The target was a gamma-glutamylcyclotransferase from Dyadobacter, or possibly one domain of it. The site lay mostly on loops and helices, with a mix of aromatic, polar and acidic side chains.

Target sequence: MTSDAVFLFTYGTLMQGFSNPFAQRLHTLSTFEGKGSFPGTLYKIDWYPGAVYDTENQNRIYGEVYKIMVPEILFPELDEYEDVFEDEEKSLYMRKIIPVLMNNGVLIDCWTYIYNQDITNIEIIKSGDFRHANF

The starting design was a 68-residue minibinder with three helices: DITFKKVQREAMDLLAAGKLSDAEIRKLSSERTAEYLHERGVTDPDYIEDMFESMYKGAKDMVALQNR

Predicted structure:
């Protein structure tokens, strides 16, 4: 039984202020909980970024945390957007639980879309902050 | 096969190339959005139009940011 709150951490095109139908669904079916970060490397995959979680990394990935009201409805839709396929090897992202450090200092376990393809020769977003690193 | 991210990438490429009118790009991108949704069993024309309009606004916004 999971009567506890369900959270999503997003660091890319699902964040507040980005226009697309999946971001709109997220923001309609959730409440903004706050900003946070986790250790890892942020990559410039295309017009969208991808994160690799790494607890030993001095770099951090910054993003937004949302409390999800109806995860059984929203997550299948977001999995579609993030190209999460039945064949895991072909999936662009995988949805994983990551401990996120909220800006207020609290750790919250959040669902997070972690990049799942080869990152060889992919440019790094050194700041870890997609909103302010657009090219 | 067809993914949302590819549909938006294609729309962005057309917008950035500057070779087609807005009306022409909208027609092509709307057809691609419909193909994406049809592969997933979604045929409601109002839903398809809403998906397209939201995608297209995002594509235009993203191209505008890249041109700064």
């Amino acid at each position: 039984m999971t009567s506890d709150a369900v959270f999503l951490f997003t660091y890319g095109t699902l964040m507040q202020g980005f226009s697309n139908p999946f971001a709109q669904r997220l923001h309609t079916l959730s409440t903004f909980e706050g900003k946070g970060s986790f250790p890892g490397t942020l990559y410039k995959i295309d017009w969208y970024p991808g994160a690799v979680y790494d607890t030993e990394n001095q770099n951090r990935i910054y993003g937004e945390v949302y409390k999800i009201m109806v995860p059984e409805i929203l997550f299948p839709e977001l999995d579609e957007y993030e190209d999460v396929f039945e064949d895991e090897e072909k999936s662009l992202y995988m949805r994983k639980i990551i401990p996120v450090l909220m800006n207020n200092g609290v750790l919250i376990d959040c669902w997070t879309y972690i990049y799942n393809q080869d990152i060889t020769n992919i440019e790094i977003i050194k700041s870890g902050d997609f909103r302010h690193a657009n090219f | 096969d067809i993914t949302f991210k590819k549909v938006q990438r294609e729309a962005m490429d057309l917008l950035a190339a500057g070779k087609l009118s807005d009306a022409e790009i909208r027609k092509l991108s709307s057809e691609r959005t419909a193909e994406y949704l049809h592969e997933r069993g979604v045929t409601d024309p109002d839903y398809i139009e809403d998906m397209f309009e939201s995608m297209y606004k995002g594509a235009k916004d993203m191209v505008a940011l890249q041109n700064r």

All structures here were computed, and each verdict on binding was a prediction from the modeled interface, not a measurement. Every mutant was made from and compared with the template, meaning the best design up to that point.

## Met12 to Gln

Met12, in the binder's first helix, rested against target Trp47. Its mutation to Gln was worth a look, because it did not move predicted binding.

Gln12 still lay against Trp47, with a few contacts shifting elsewhere. A polar side chain of similar length could apparently cover the ring about as well. The starting design remained the template.

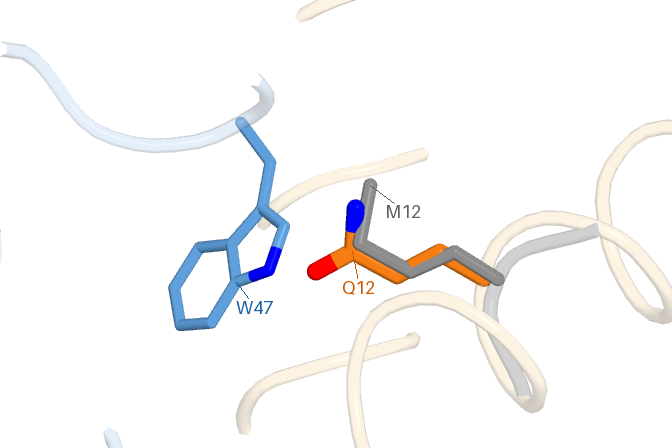
Met12 to Gln beside target Trp47, with the old side chain in gray, the new one in orange and the target in blue. Here and below, any dashes link polar atoms that lie close in one sampled model; the text counts only contacts that most of the models share.

## Phe4 to Tyr

Binder Phe4, early in the first helix, sat among target Asn20, Pro21, Phe22 and Tyr81. Introducing Tyr gave no real shift in computed binding.

Tyr4 kept those contacts except for Asn20. The aromatic ring common to both residues probably did the useful work, and the mutation was not kept.

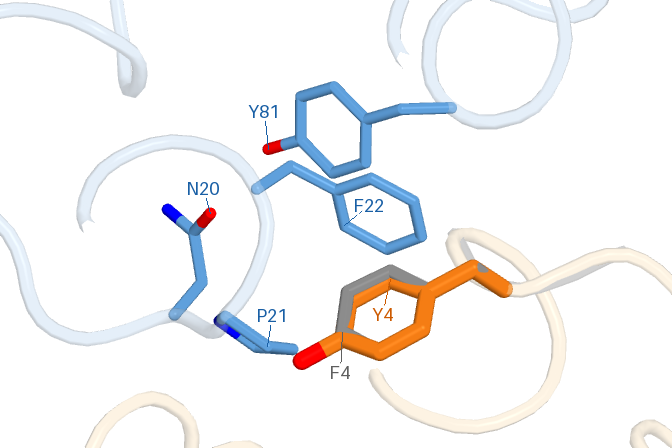
Phe4 to Tyr with target Asn20, Pro21, Phe22 and Tyr81.

## Gly58 to Asn

Gly58, in the binder's third helix, only grazed target Ser19. Given Asn there, the mutant was expected to fall short of the template in binding.

Asn58 reached target Asn20, but binder Lys5 lost its backbone hydrogen bond to target Trp47, and binder Arg9 came off the same ring. The added bulk may have nudged the binder out of position, costing more than the new contact was worth.

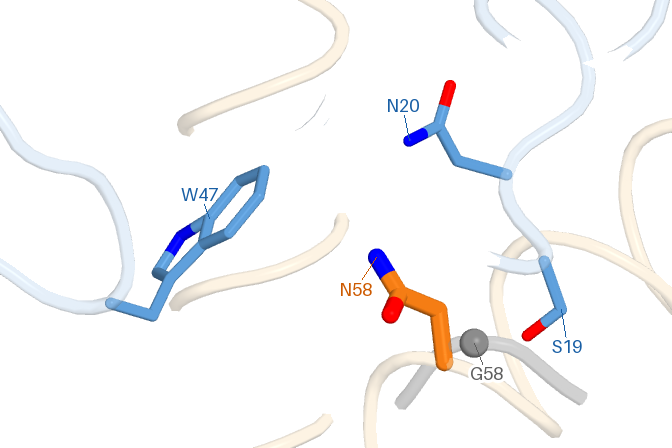
Gly58 to Asn with target Ser19, Asn20 and Trp47.

## Leu15 to Ile

Binder Leu15, in the first helix, had no lasting contact with the target. Computationally, the binder carrying Ile there bound comparably to the template.

Ile15 did not engage the target either, so trading one hydrophobic residue for its isomer presumably left the interface undisturbed. Leu stayed.

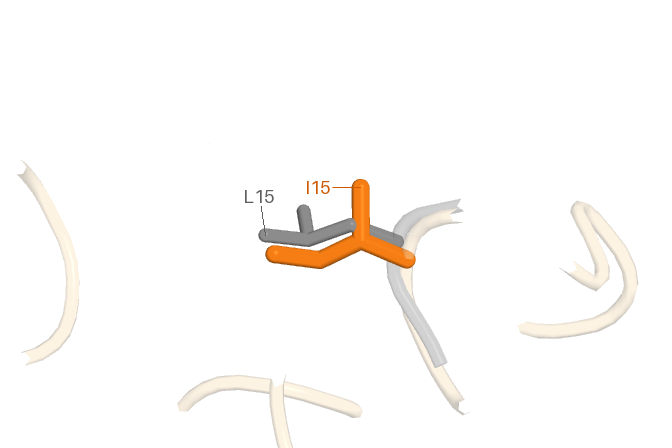
Leu15 to Ile, with no target residue near enough to draw.

## Leu65 to Ala

Leu65, near the end of the binder's third helix, made no consistent target contact. Here the mutation to Ala kept predicted binding steady.

Ala65 also stayed clear of the target. The Leu side chain seemed to have been contributing little, and the template was unchanged.

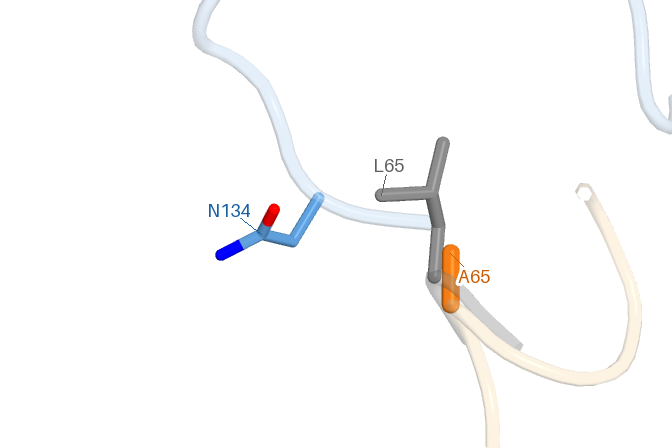
Leu65 to Ala with target Asn134.

## Met55 to Asn

Binder Met55, in the third helix, just brushed target Pro21. In this binder, changing it to Asn sharply reduced modeled binding.

Asn55 brushed Pro21 too, so the contacts did not explain the drop. One possibility is that Met supported the binder's own packing, which a short polar residue with a low preference for helices would do poorly.

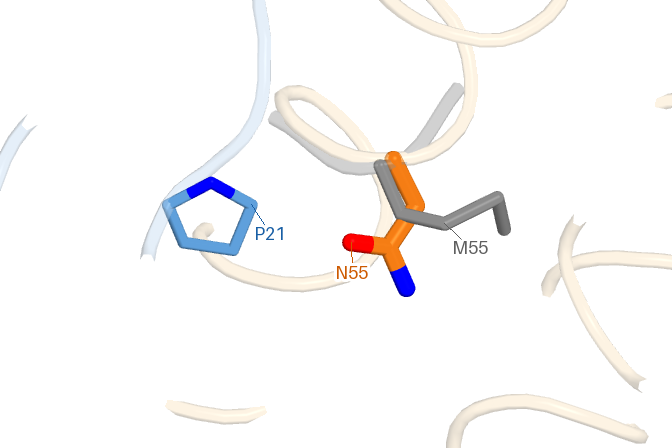
Met55 to Asn beside target Pro21.

## Arg9 to Leu

Arg9, in the binder's first helix, formed a salt bridge with target Asp46 and leaned on Trp47. Replacing it with Leu deserved a look, because it impaired predicted binding.

Leu9 still met Trp47 but had no charge to offer Asp46, and binder Met51 lost touch with target Phe22. The missing salt bridge was the likeliest cause, since Arg can pair with an acid while lying along a neighboring ring.

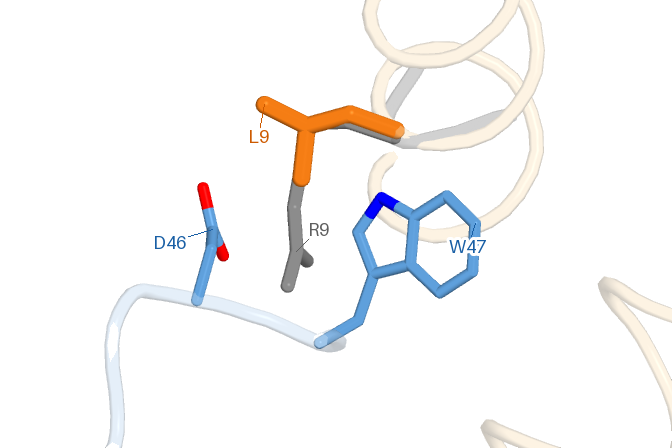
Arg9 to Leu with target Asp46 and Trp47.

## Arg40 to Phe

Binder Arg40, in the second helix, lay against target Glu80 and made a salt bridge with it. Putting in Phe brought a decline in computed binding.

Phe40 still touched Glu80, but the charge pair was gone, as was the backbone hydrogen bond from binder Lys5 to target Trp47. A neutral ring was probably a poor partner for this carboxylate.

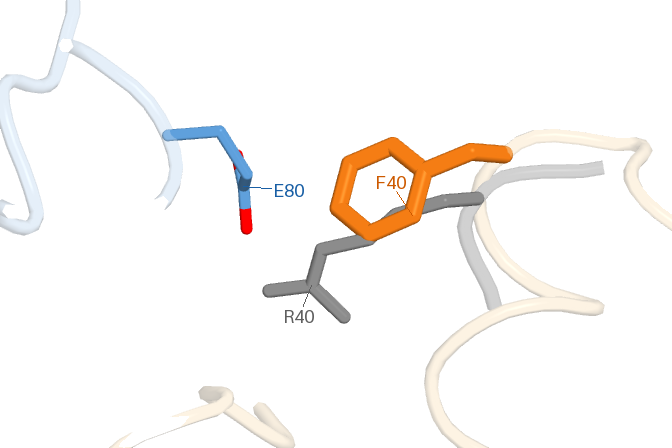
Arg40 to Phe beside target Glu80.

## Leu65 to Phe

The template was still the starting design, in which binder Leu65 had no regular partner on the target. Given Phe at that position, the mutant was expected to surpass the template in binding.

Phe65 nestled against target Phe18, Phe130, Arg131 and Phe135. Binder Arg68 also gained hydrogen bonds to the backbone of target Arg131 and Ala133, while binder Lys57 stopped packing against target Ser19. The larger, flat side chain apparently reached an aromatic patch that neither Leu nor Ala could use, and may have steadied the binder's tail. This mutant became the template.

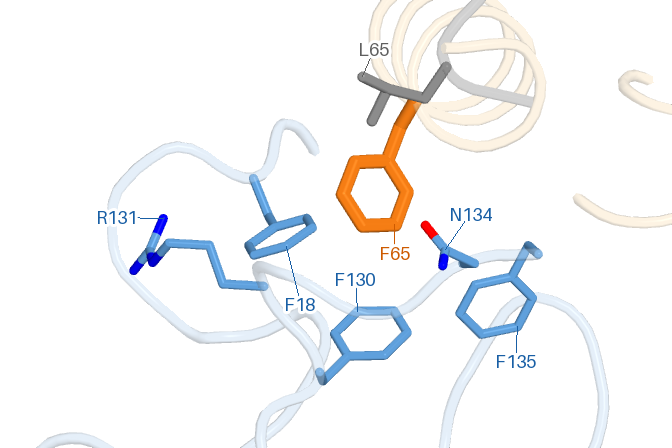
Leu65 to Phe with target Phe18, Phe130, Arg131, Asn134 and Phe135.

## Phe65 to Glu

Binder Phe65 now contacted target Phe18, Phe130, Arg131 and Phe135. Computationally, the binder carrying Glu in its place bound unfavorably compared with the template.

Glu65 merely skimmed Phe135, and binder Arg68 lost its hydrogen bonds to the target backbone, although binder Lys57 settled back onto target Ser19. A carboxylate likely suited this largely nonpolar patch badly, even with Arg131 nearby.

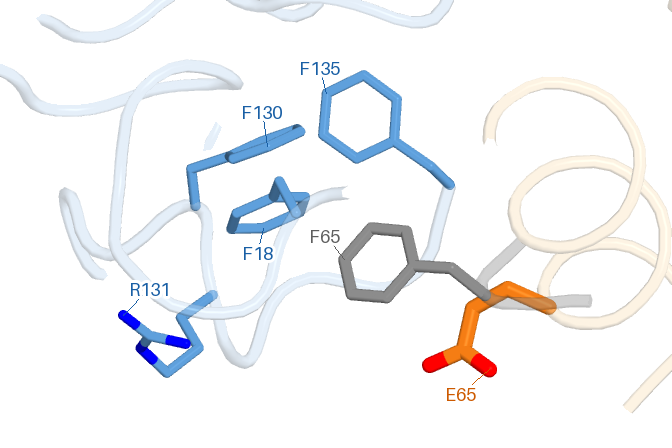
Phe65 to Glu with target Phe18, Phe130, Arg131 and Phe135.

## Ser30 to Arg

Ser30, in the binder's second helix, had no stable contact with the target. Here a change to Arg held predicted binding level.

Arg30 found no partner either, which suggested that extra positive charge did little away from the target's acids. It was not carried forward.

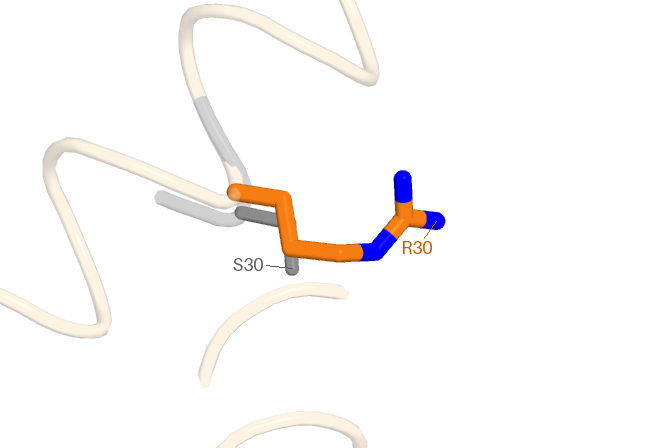
Ser30 to Arg, with no target residue close enough to show.

## Gln8 to Ile

Binder Gln8 was among the first-helix residues lying against target Trp47. In this binder, swapping it for Ile did not appreciably alter modeled binding.

Ile8 covered the same ring. As at binder position 12, contact with Trp47 seemed to matter more than polarity, and the template kept Gln.

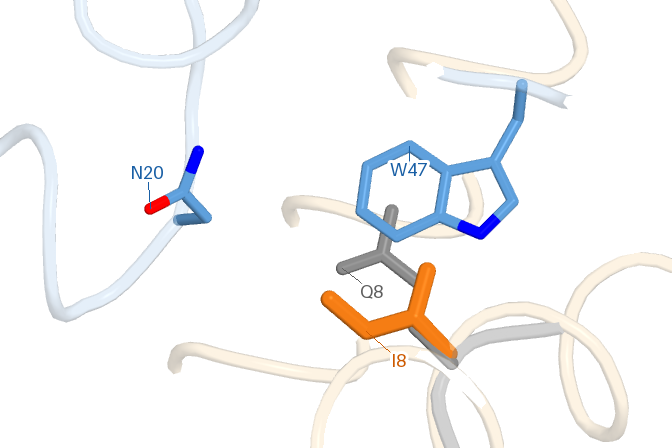
Gln8 to Ile with target Asn20 and Trp47.

## Phe65 to Tyr

The ring of binder Phe65 sat on target Phe18, Phe130, Arg131 and Phe135, and mutation to Tyr added only a hydroxyl. The change was worth examining, because it weakened predicted binding.

Tyr65 hydrogen bonded to the backbone of target Arg131 and Ala133 but kept its packing only with Phe135. Binder Arg68 also lost its bond to Arg131. Satisfying the hydroxyl may have drawn the ring off the aromatic patch while competing with Arg68, so the new hydrogen bonds looked like a poor trade.

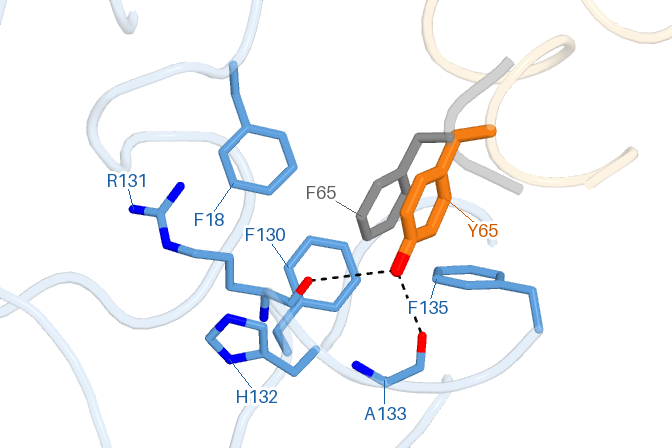
Phe65 to Tyr with target Phe18, Phe130, Arg131, His132, Ala133 and Phe135.

## Lys5 to Asn

Lys5, in the binder's first helix, ran along target Trp47, Tyr48 and Leu92, formed a salt bridge with Glu82 and made a backbone hydrogen bond to Trp47. Introducing Asn produced a steep decline in computed binding.

Asn5 retained only the packing against Trp47 and Tyr48. This spot probably needed both features of Lys, a long hydrocarbon stem for the nonpolar residues and a positive tip for the acid.

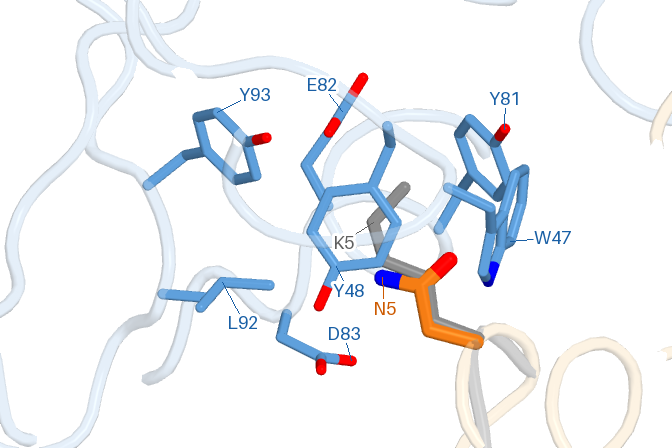
Lys5 to Asn with target residues including Trp47, Tyr48, Tyr81, Glu82 and Leu92.

## Lys6 to Arg

Binder Lys6, next along the first helix, made no persistent target contact. Given Arg there, the mutant was expected to roughly equal the template in binding.

Arg6 likewise stayed out of the interface. With the charge conserved, the target presumably saw little difference, and Lys was retained.

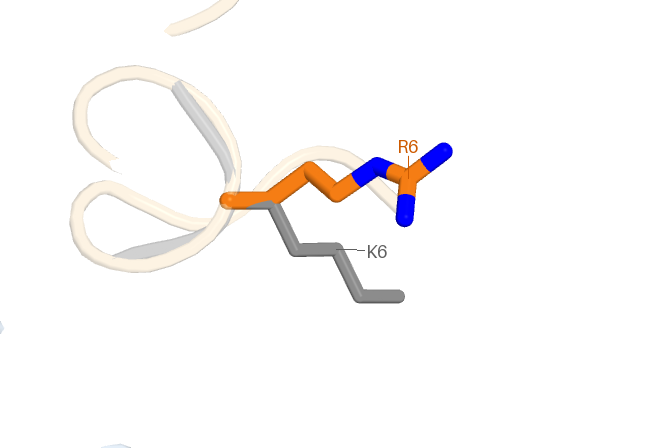
Lys6 to Arg, with no target residue within drawing range.

## Met51 to Phe

In the template, Met51 of the binder's third helix rested on target Pro21. Computationally, the binder carrying Phe there bound favorably compared with the template.

Phe51 contacted both Pro21 and Phe22 of the target. Binder Phe4 also regained its packing against target Asn20, as did binder Lys57 against target Ser19. Aromatic rings sit well on proline and on other rings, so the stiffer side chain probably seated this face more snugly. The mutation was kept.

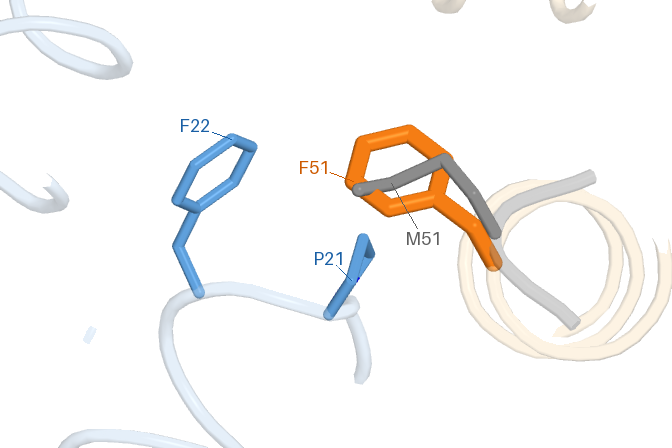
Met51 to Phe with target Pro21 and Phe22.

## The resulting design and what the target wanted

The best design overall carried Leu65 to Phe and Met51 to Phe. It was predicted to bind better than the starting design, and its interface was modeled with confidence.

Final sequence: DITFKKVQREAMDLLAAGKLSDAEIRKLSSERTAEYLHERGVTDPDYIEDFFESMYKGAKDMVAFQNR

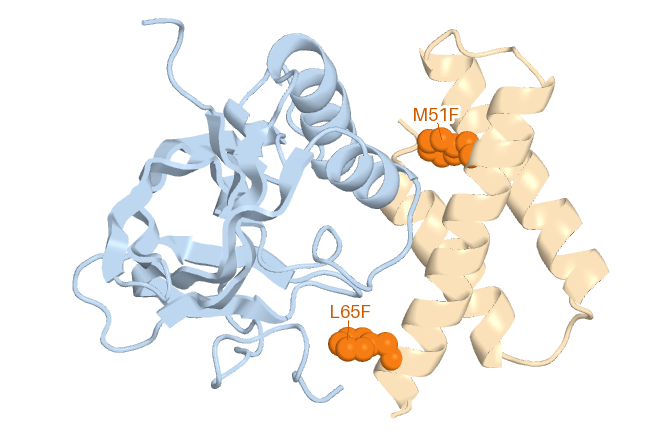
The whole final complex, with the target in pale blue, the binder in pale orange and the side chains that differ from the start as orange spheres.

The predictions favored long, positively charged binder side chains opposite the target's acids: Lys5 at Glu82, Arg9 at Asp46 and Arg40 at Glu80. Each neutral replacement lowered predicted binding, most severely Asn at position 5.

They also favored aromatic rings on the target's nonpolar patches. Binder Phe51 and Phe4 covered target Pro21 and Phe22, with Tyr an acceptable alternative at position 4. Binder position 65 did best with Phe against target Phe18, Phe130 and Phe135. Leu and Ala left that patch unused, and Glu and even Tyr gave up much of its packing.

Binder positions 8 and 12 were more forgiving, accepting substitutes that still covered target Trp47, while the mutations at 6, 15 and 30, away from the interface, gained nothing. Going by the models, the things to avoid were breaking the salt bridges, adding polar groups at binder position 65, crowding the space at binder Gly58, and replacing binder Met55 with a short polar residue, however little it appeared to touch the target.